The target is a DeoR family transcriptional regulator from the Klebsiella/Raoultella group, possibly a single domain of it: MLDYAAFPKQRQALICQILQENGRVVCAELASRLNVSEHTIRRDLHELSREGYCKKVYGGAVMTLPEAGGL

The starting binder is an antibody Fv: VH: QVQLLESGGKLVKPGGSLRLSCAASGFTFDDYLMIWIRQAPGKGLEWISYIRSNSDSAIYADSLMGRFTISRDNAKNSLYLQMNSLRTEDTAVYYCARRPALTIETVLNGNLSDHWGQGTLVTVSS VL: DIVMTQSPLSLPVTPGEPASISCRSSQSSQSSFISLLIEWYLQKPGQSPQLLIYLASNRASGVPDRFSGSGSGTDFTLKISRVEAEDAGVYYCMQRVYFRRTFGGGTKVEIK

Folding the sequences together gives this model.
């Protein structure tokens, strides 16, 4: 299993793909399963949100849909 | 066992319309994102559209120019593709696919696999 | 749309030898964990496509360890360490950056 603490790009790509498939993610679940701190996951979700891939919500994030022609 | 079966492909004249269906079984249909992909004879794969379990979350390839509509009926475990204003370049085998069940556990355990139907042939010709 | 350019278009290989297939994305973004949102598919003759690799480097269920995916940014590679007869077919990369998906044009692997 990949050490997701040492591979932030792979971790963030995984989170993004789960967002695309499920529409949402939960920080505590991601942190537990990926063996990283919740703070690490919150930082990842901040980066994803800043780039427009999700909106942060209490305890996690939900996926945003692209605007036509804008993404 | 997961099964996907496309149907409705046939010969249609240019400008016509056609509705494809995909019957799903062997998994909890409501939980999965579903996709249409096509392949023109002798050509490569072309992604068409996907839809999440709530029908409001549909995304389309730009090349379709609003001619195709994806929909699903979760009560019937069925996925649909409504195709309008058909053109000869829409001639293809149309596949439905269920995305890999990508959960944290399936990724970590390496148990991720996709499922595709066998396809249904749409021929658009005068 | 993001264009995925594969090379080579045709790849004849001798059984037991390595093979390497390249895929280049037209996306210019540098910051992109999303550049790892790449999948590889194999379509064997007469069959539906099947997933080989997801997230650029993870093998799908049942895929032999002779298959490996790598790359980042705009450049991705699928390698087969020792090609076997059942590996013949057309290989496609696919990007799933954000929501829209696009396939590469395909690479036909032929056993000589």
């Amino acid at each position: 299993m990949l050490d997701y603490a040492a591979f932030p790009k792979q971790r963030q790509a995984l989170i993004c793909q789960i967002l695309q498939e499920n529409g949402r993610v939960v920080c505590a679940e991601l942190a537990s399963r990926l063996n990283v701190s919740e703070h690490t996951i919150r930082r990842d979700l901040h980066e994803l949100s800043r780039e427009g891939y999700c909106k942060k919500v209490y305890g996690g994030a939900v996926m945003t849909l692209p605007e036509a022609g804008g993404l | 066992q997961v099964q996907l079966l496309e149907s409705g492909g046939k010969l249609v004249k240019p400008g016509g319309s056609l509705r494809l269906s995909c019957a799903a079984s062997g998994f909890t249909f409501d939980d999965y994102l579903m996709i249409w992909i096509r392949q023109a004879p002798g050509k490569g794969l072309e992604w068409i559209s996907y839809i999440r379990s709530n029908s409001d979350s549909a995304i389309y390839a730009d090349s379709l120019m609003g001619r195709f509509t994806i929909s699903r009926d979760n009560a019937k475990n069925s996925l649909y593709l409504q195709m309008n204003s058909l053109r000869t370049e829409d001639t293809a085998v149309y596949y439905c696919a269920r995305r890999p069940a990508l959960t944290i556990e399936t990724v970590l355990n390496g148990n991720l696999s996709d499922h595709w139907g066998q396809g249904t042939l749409v021929t658009v010709s005068s | 749309d993001i264009v995925m350019t594969q090379s080579p278009l045709s790849l004849p290989v001798t059984p037991g030898e390595p093979a390497s297939i390249s895929c280049r994305s037209s996306q210019s973004s540098q910051s992109s964990f999303i550049s790892l949102l790449i999948e590889w598919y194999l379509q064997k003759p007469g069959q539906s496509p099947q997933l080989l690799i997801y997230l650029a480097s993870n093998r799908a269920s049942g895929v032999p360890d002779r298959f490996s995916g790598s790359g980042s940014g705009t450049d991705f590679t699928l390698k087969i360490s020792r090609v076997e007869a059942e590996d013949a077919g057309v290989y496609y990369c696919m990007q799933r950056v954000y929501f829209r998906r696009t396939f590469g044009g395909g690479t036909k692997v032929e056993i000589k």

Binder residues carry H: or L: for the heavy or light chain and are numbered sequentially along each; unprefixed residues are the target's. The site centers on the helix from K9 to N22, flanked by R33, E51, Y53 and the tail from M63 to L71. All structures and binding outcomes here are computed, not measured.

Q: L:Y98, in CDR-L3, hydrogen-bonds to Q20, G52 and T64 and lies against Y53 and L71. What does L:Y98→V do?

A: Predicted binding is about the same, and the parent stays. Valine touches only L71, but L:V97 gains a backbone hydrogen bond to Y53, which may compensate.

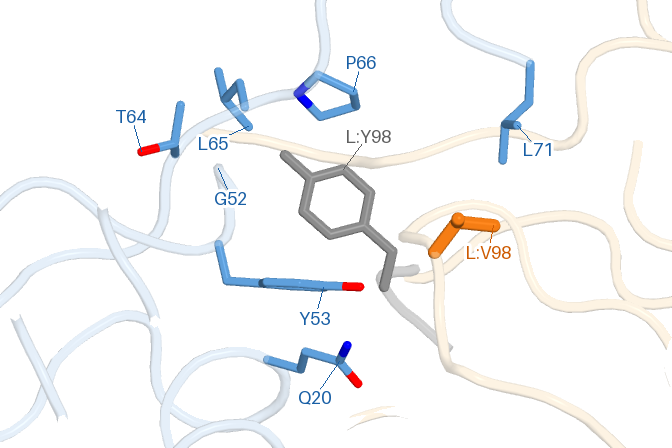
L:Y98→V near Q20, G52, Y53, T64 and L71, with the old side chain gray, the new one orange and target residues blue. Throughout, dashed lines are the polar contacts of just the one model drawn; the description keeps to bonds found in a majority of the models.

Q: H:R52, in CDR-H2, rests on M63. How does H:R52→L fare?

A: It is predicted to bind better and becomes the parent. Leucine touches both M63 and L65. The arginine had no salt bridge to lose, and a nonpolar side chain probably suits these greasy neighbors.

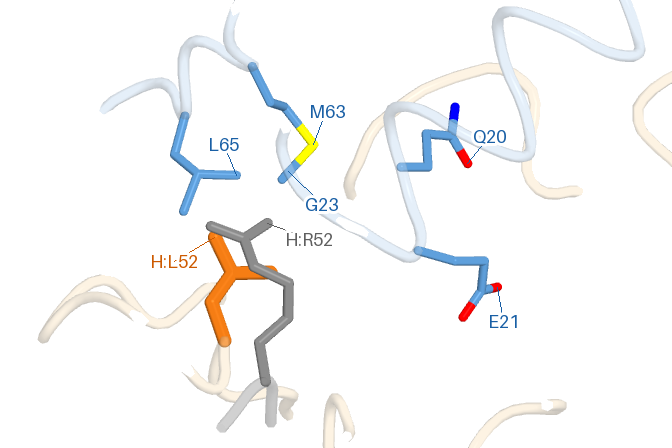
H:R52→L with Q20, E21, M63 and L65.

Q: L:L55, in CDR-L2, covers A13, L14 and Q17, while L:F99, in CDR-L3, lies along M63 to P66 and L71. What comes of L:L55→N/L:F99→L?

A: The pair is predicted to destabilize the complex greatly and is dropped. Asparagine keeps only a hydrogen bond to Q17; leucine gains Q20 but loses T64 and L71. Uncovering nonpolar A13 and L14 is plausibly costly, though either mutation could be responsible.

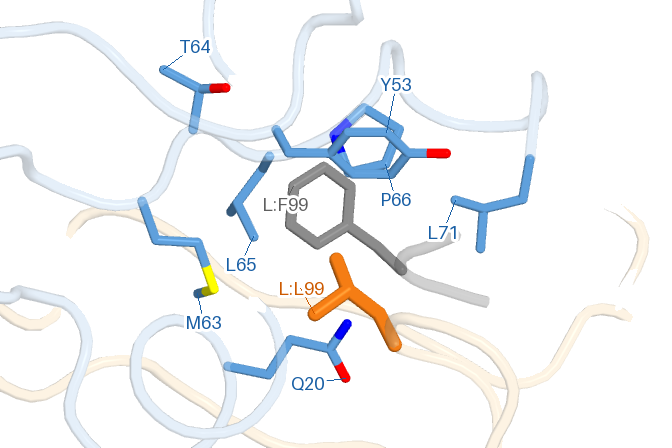
L:F99→L with Q20, M63, T64, L65, P66 and L71.

Q: H:L52 sits on M63 and L65, and L:S35, in CDR-L1, grazes K9. What about H:L52→Y/L:S35→A?

A: This variant is predicted to bind worse, so the parent stays. Tyrosine moves to the stretch from Q20 to G23, hydrogen-bonding to the Q20 backbone, and alanine makes no lasting contact. The ring may be too bulky, but its effect cannot be separated from the alanine's.

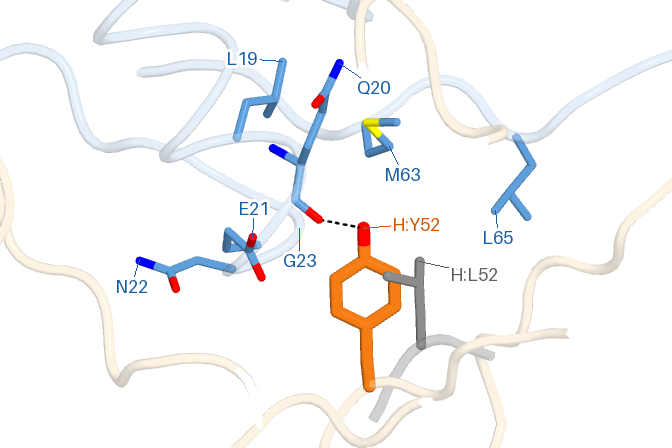
H:L52→Y with Q20 to G23, M63 and L65.

Q: L:Y54 is a framework residue that only brushes Q17. What follows from L:Y54→G?

A: It is predicted to bind far worse and is discarded. Glycine has no steady contact, and H:L52, H:R99 and H:L102 lose packing on L65, E21 and I18, respectively. The tyrosine probably supports the binding loops from behind.

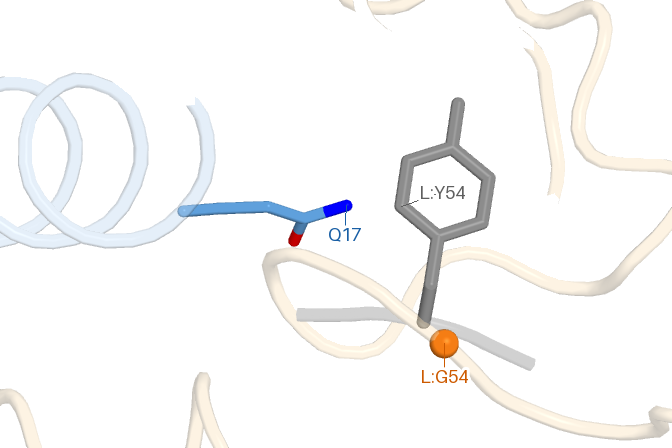
L:Y54→G beside Q17.

Q: L:R96, in CDR-L3, leans on Q17, hydrogen-bonds to Q20 and forms a salt bridge with E21. What is the effect of L:R96→T?

A: The mutation is predicted to stabilize the complex and is carried forward. Threonine gives up the salt bridge and makes a backbone hydrogen bond to Q20. H:Y50 now bonds to the Q20 backbone, H:L33 reaches E21, and H:L52 shifts there from M63 and L65. The shorter side chain may let the heavy chain settle around the end of the helix.

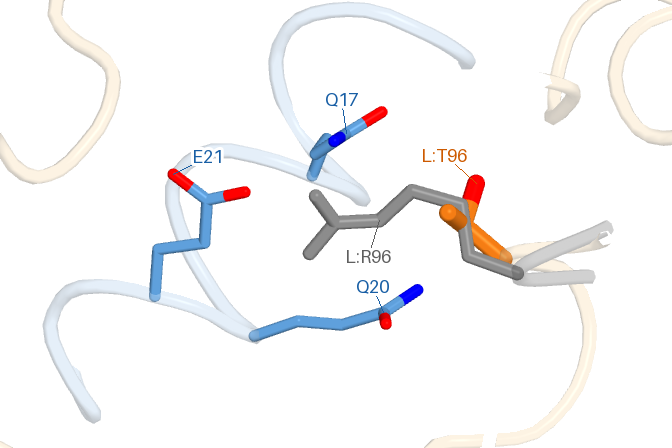
L:R96→T with Q17, Q20 and E21.

Q: L:F99 now touches Q20, Y53, M63, P66 and L71. How does L:F99→Y compare?

A: Predicted binding is essentially unchanged, and phenylalanine stays. Tyrosine adds a hydrogen bond to the Y53 backbone but loses L71. Either ring seems to fill this spot.

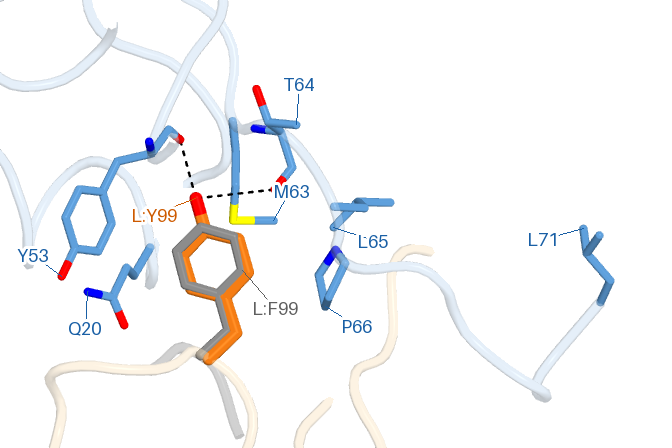
L:F99→Y with Q20, Y53, M63, P66 and L71.

Q: H:E105, in CDR-H3, forms a salt bridge with R33. What happens with H:E105→D?

A: The variant is predicted to bind about as well and is not kept. Aspartate preserves the bridge and lies against R33, so the acid's length appears unimportant.

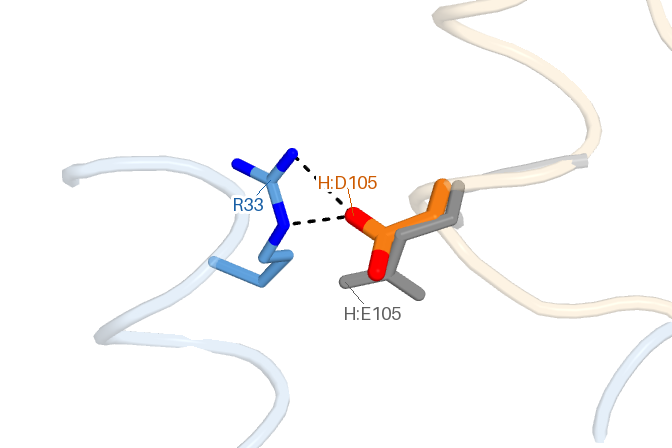
H:E105→D beside R33.

Q: L:Y98 now rests on G70 and L71. What does L:Y98→R bring?

A: The prediction stays level, and the parent is retained. Arginine touches L71; L:F99 gains a backbone bond to L71 while L:E39 loses its bond to Q17. Together with the valine result, this suggests a tolerant position.

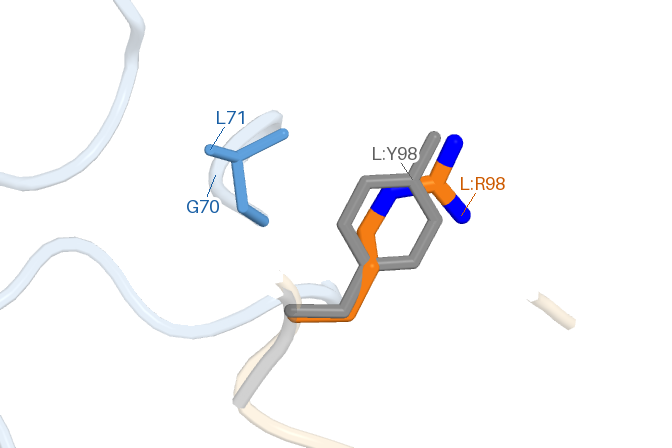
L:Y98→R with G70 and L71.

Q: H:L52 lies against E21. How does H:L52→G turn out?

A: It is predicted to destabilize the complex severely, so leucine stays. Glycine makes no steady contact, probably leaving a gap and loosening CDR-H2. A medium-sized nonpolar side chain seems the best fit among those tried here.

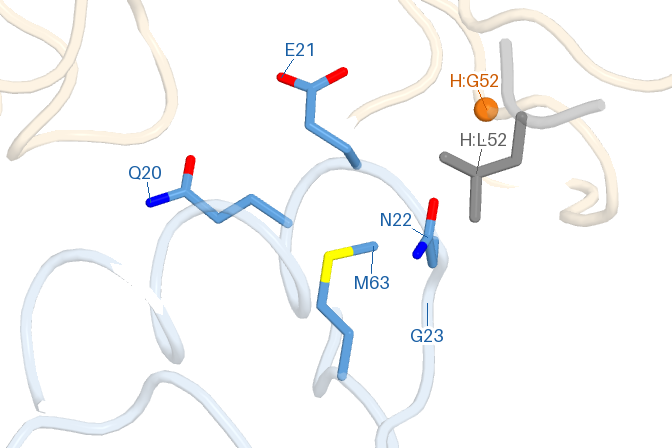
H:L52→G with Q20 to G23 and M63.

Q: In CDR-H3, H:A101 touches E21, and H:I104 touches L30, R33 and L34. What of H:A101→P/H:I104→V?

A: Together they are predicted to bind better, and both enter the parent. Proline keeps E21, while valine keeps R33 and L34 but loses L30. Elsewhere, L:S31 gains a hydrogen bond to E51 and L:T96 meets Q17. Proline may stiffen the loop in a useful shape, but neither mutation can be credited alone.

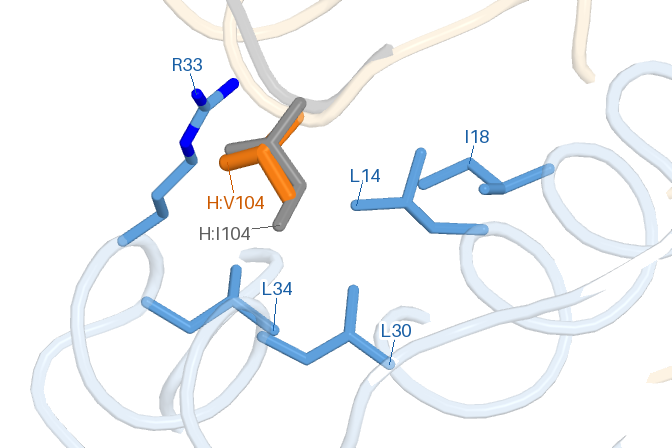
H:I104→V with L30, R33 and L34.

Q: L:Y98 contacts G70 and L71, and L:F99 spans Q20, Y53, M63, P66 and L71. Where does L:Y98→W/L:F99→E lead?

A: The pair is predicted to bind worse and is set aside. Tryptophan moves onto L19, Q20, Y53 and M63, while glutamate only skims P66. A charge likely suits this largely nonpolar patch poorly, although the tryptophan may share the cost.

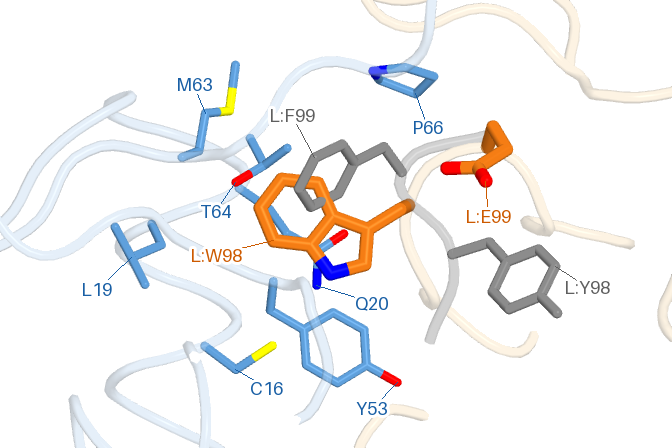
L:Y98→W/L:F99→E with L19, Q20, Y53, M63 and P66.

Q: L:S29, in CDR-L1, is just within reach of E51. What does L:S29→R change?

A: Predicted binding holds steady, and serine stays. Arginine forms a salt bridge and a hydrogen bond with E51 and touches L71. At the rim, competition from water may cancel the benefit.

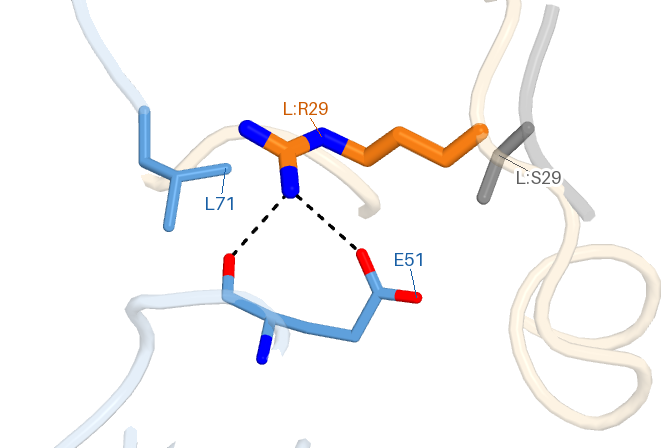
L:S29→R with E51 and L71.

Q: H:V107, in CDR-H3, sits on Y4 and L14. How does H:V107→L do?

A: It is predicted to bind much like the parent, which is kept. Leucine trades Y4 for Q17 and I18, while H:L102 loses L14. The loop seems to redistribute its packing without net gain.

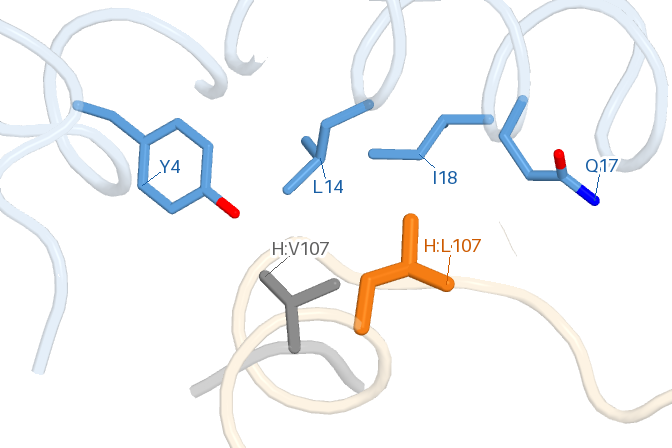
H:V107→L with Y4, L14, Q17 and I18.

Q: L:S31, in CDR-L1, hydrogen-bonds to E51. What results from L:S31→W?

A: Predicted stability is about equal, so the parent stands. Tryptophan both bonds to E51 and lies against it, but L:F33 loses that contact, perhaps making an even exchange.

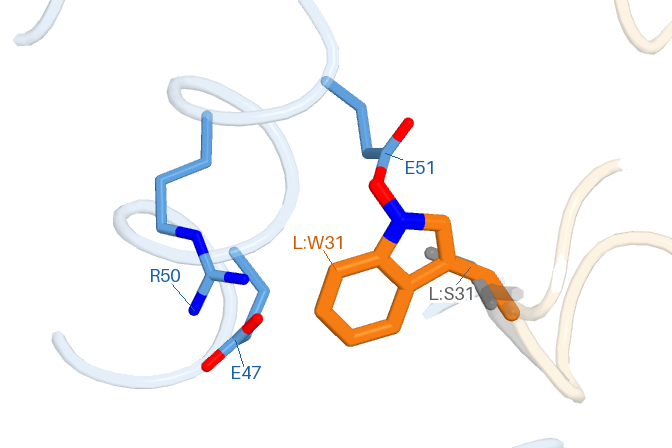
L:S31→W with E47, R50 and E51.

Q: H:R99, in CDR-H3, presses against E21 and forms a salt bridge with it. What does H:R99→L do?

A: The variant is predicted to bind far worse and is dropped. Leucine has no lasting contact, and H:L52 and H:P101 also leave E21. With L:R96 already replaced, this arginine is probably what balances the charge of E21 and holds it among its neighbors.

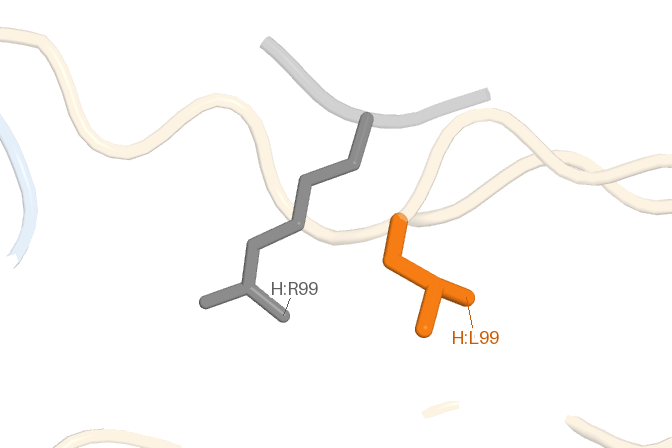
H:R99→L, with the old binder laid onto the new pose and no target residue near enough to draw.

Q: H:R99 pairs with E21, and L:S57, in CDR-L2, lightly touches L2 and Y4. How does H:R99→S/L:S57→H fare?

A: It is predicted to destabilize the complex greatly, and the parent stays. Serine hydrogen-bonds to E21, histidine finds no steady partner, and H:Y50 and H:N54 lose their bonds to the Q20 and N22 backbones. Given the leucine result, the missing positive charge is the likely cause, though histidine may contribute.

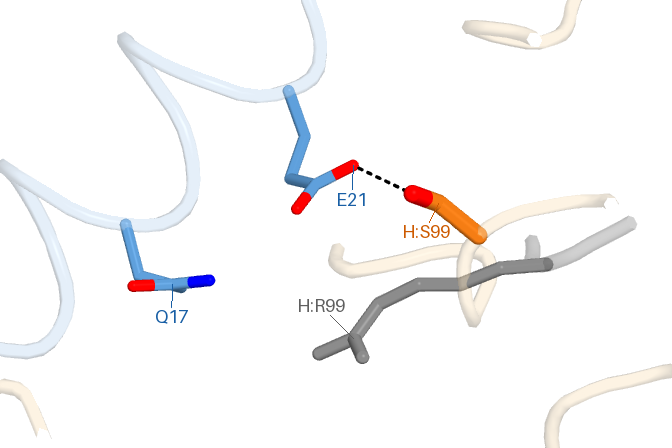
H:R99→S with Q17 and E21.

The best design carries H:R52→L/H:A101→P/H:I104→V/L:R96→T and is predicted to bind far better than the start, with a confidently modelled interface: VH: QVQLLESGGKLVKPGGSLRLSCAASGFTFDDYLMIWIRQAPGKGLEWISYILSNSDSAIYADSLMGRFTISRDNAKNSLYLQMNSLRTEDTAVYYCARRPPLTVETVLNGNLSDHWGQGTLVTVSS VL: DIVMTQSPLSLPVTPGEPASISCRSSQSSQSSFISLLIEWYLQKPGQSPQLLIYLASNRASGVPDRFSGSGSGTDFTLKISRVEAEDAGVYYCMQTVYFRRTFGGGTKVEIK

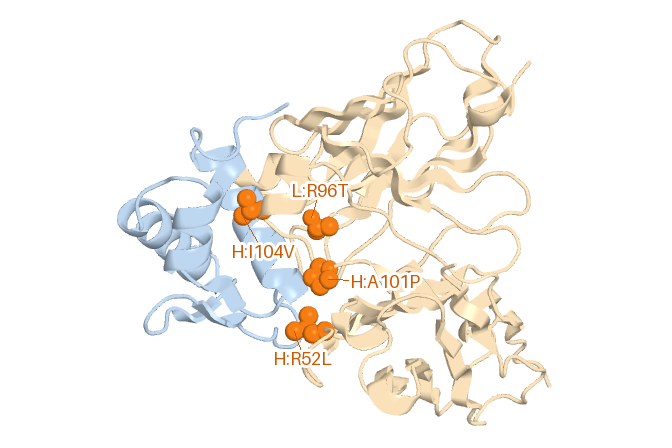
The final complex, with the target pale blue, the binder pale orange and side chains that differ from the start as orange spheres.

The predictions favor a binder that surrounds E21, with arginine at H:99, leucine at H:52 and a short threonine at L:96, while H:Y50 and H:N54 bond to the neighboring backbone. Along the helix, they favor nonpolar cover from L:F33, L:L36, L:L55 and H:L102. An aromatic ring at L:99 suits the patch around Y53, M63 and P66, and CDR-H3 does best with proline at H:101 and valine at H:104, tested only together.

L:98, H:105 and H:107 tolerate the single substitutions tried, and extra contacts with E51 bring no predicted gain. The changes to avoid are removing the charge at H:99 and placing glycine at H:52 or L:54. Less certainly, since each came with a second mutation, the predictions also disfavor tyrosine at H:52, asparagine at L:55, and leucine or glutamate at L:99.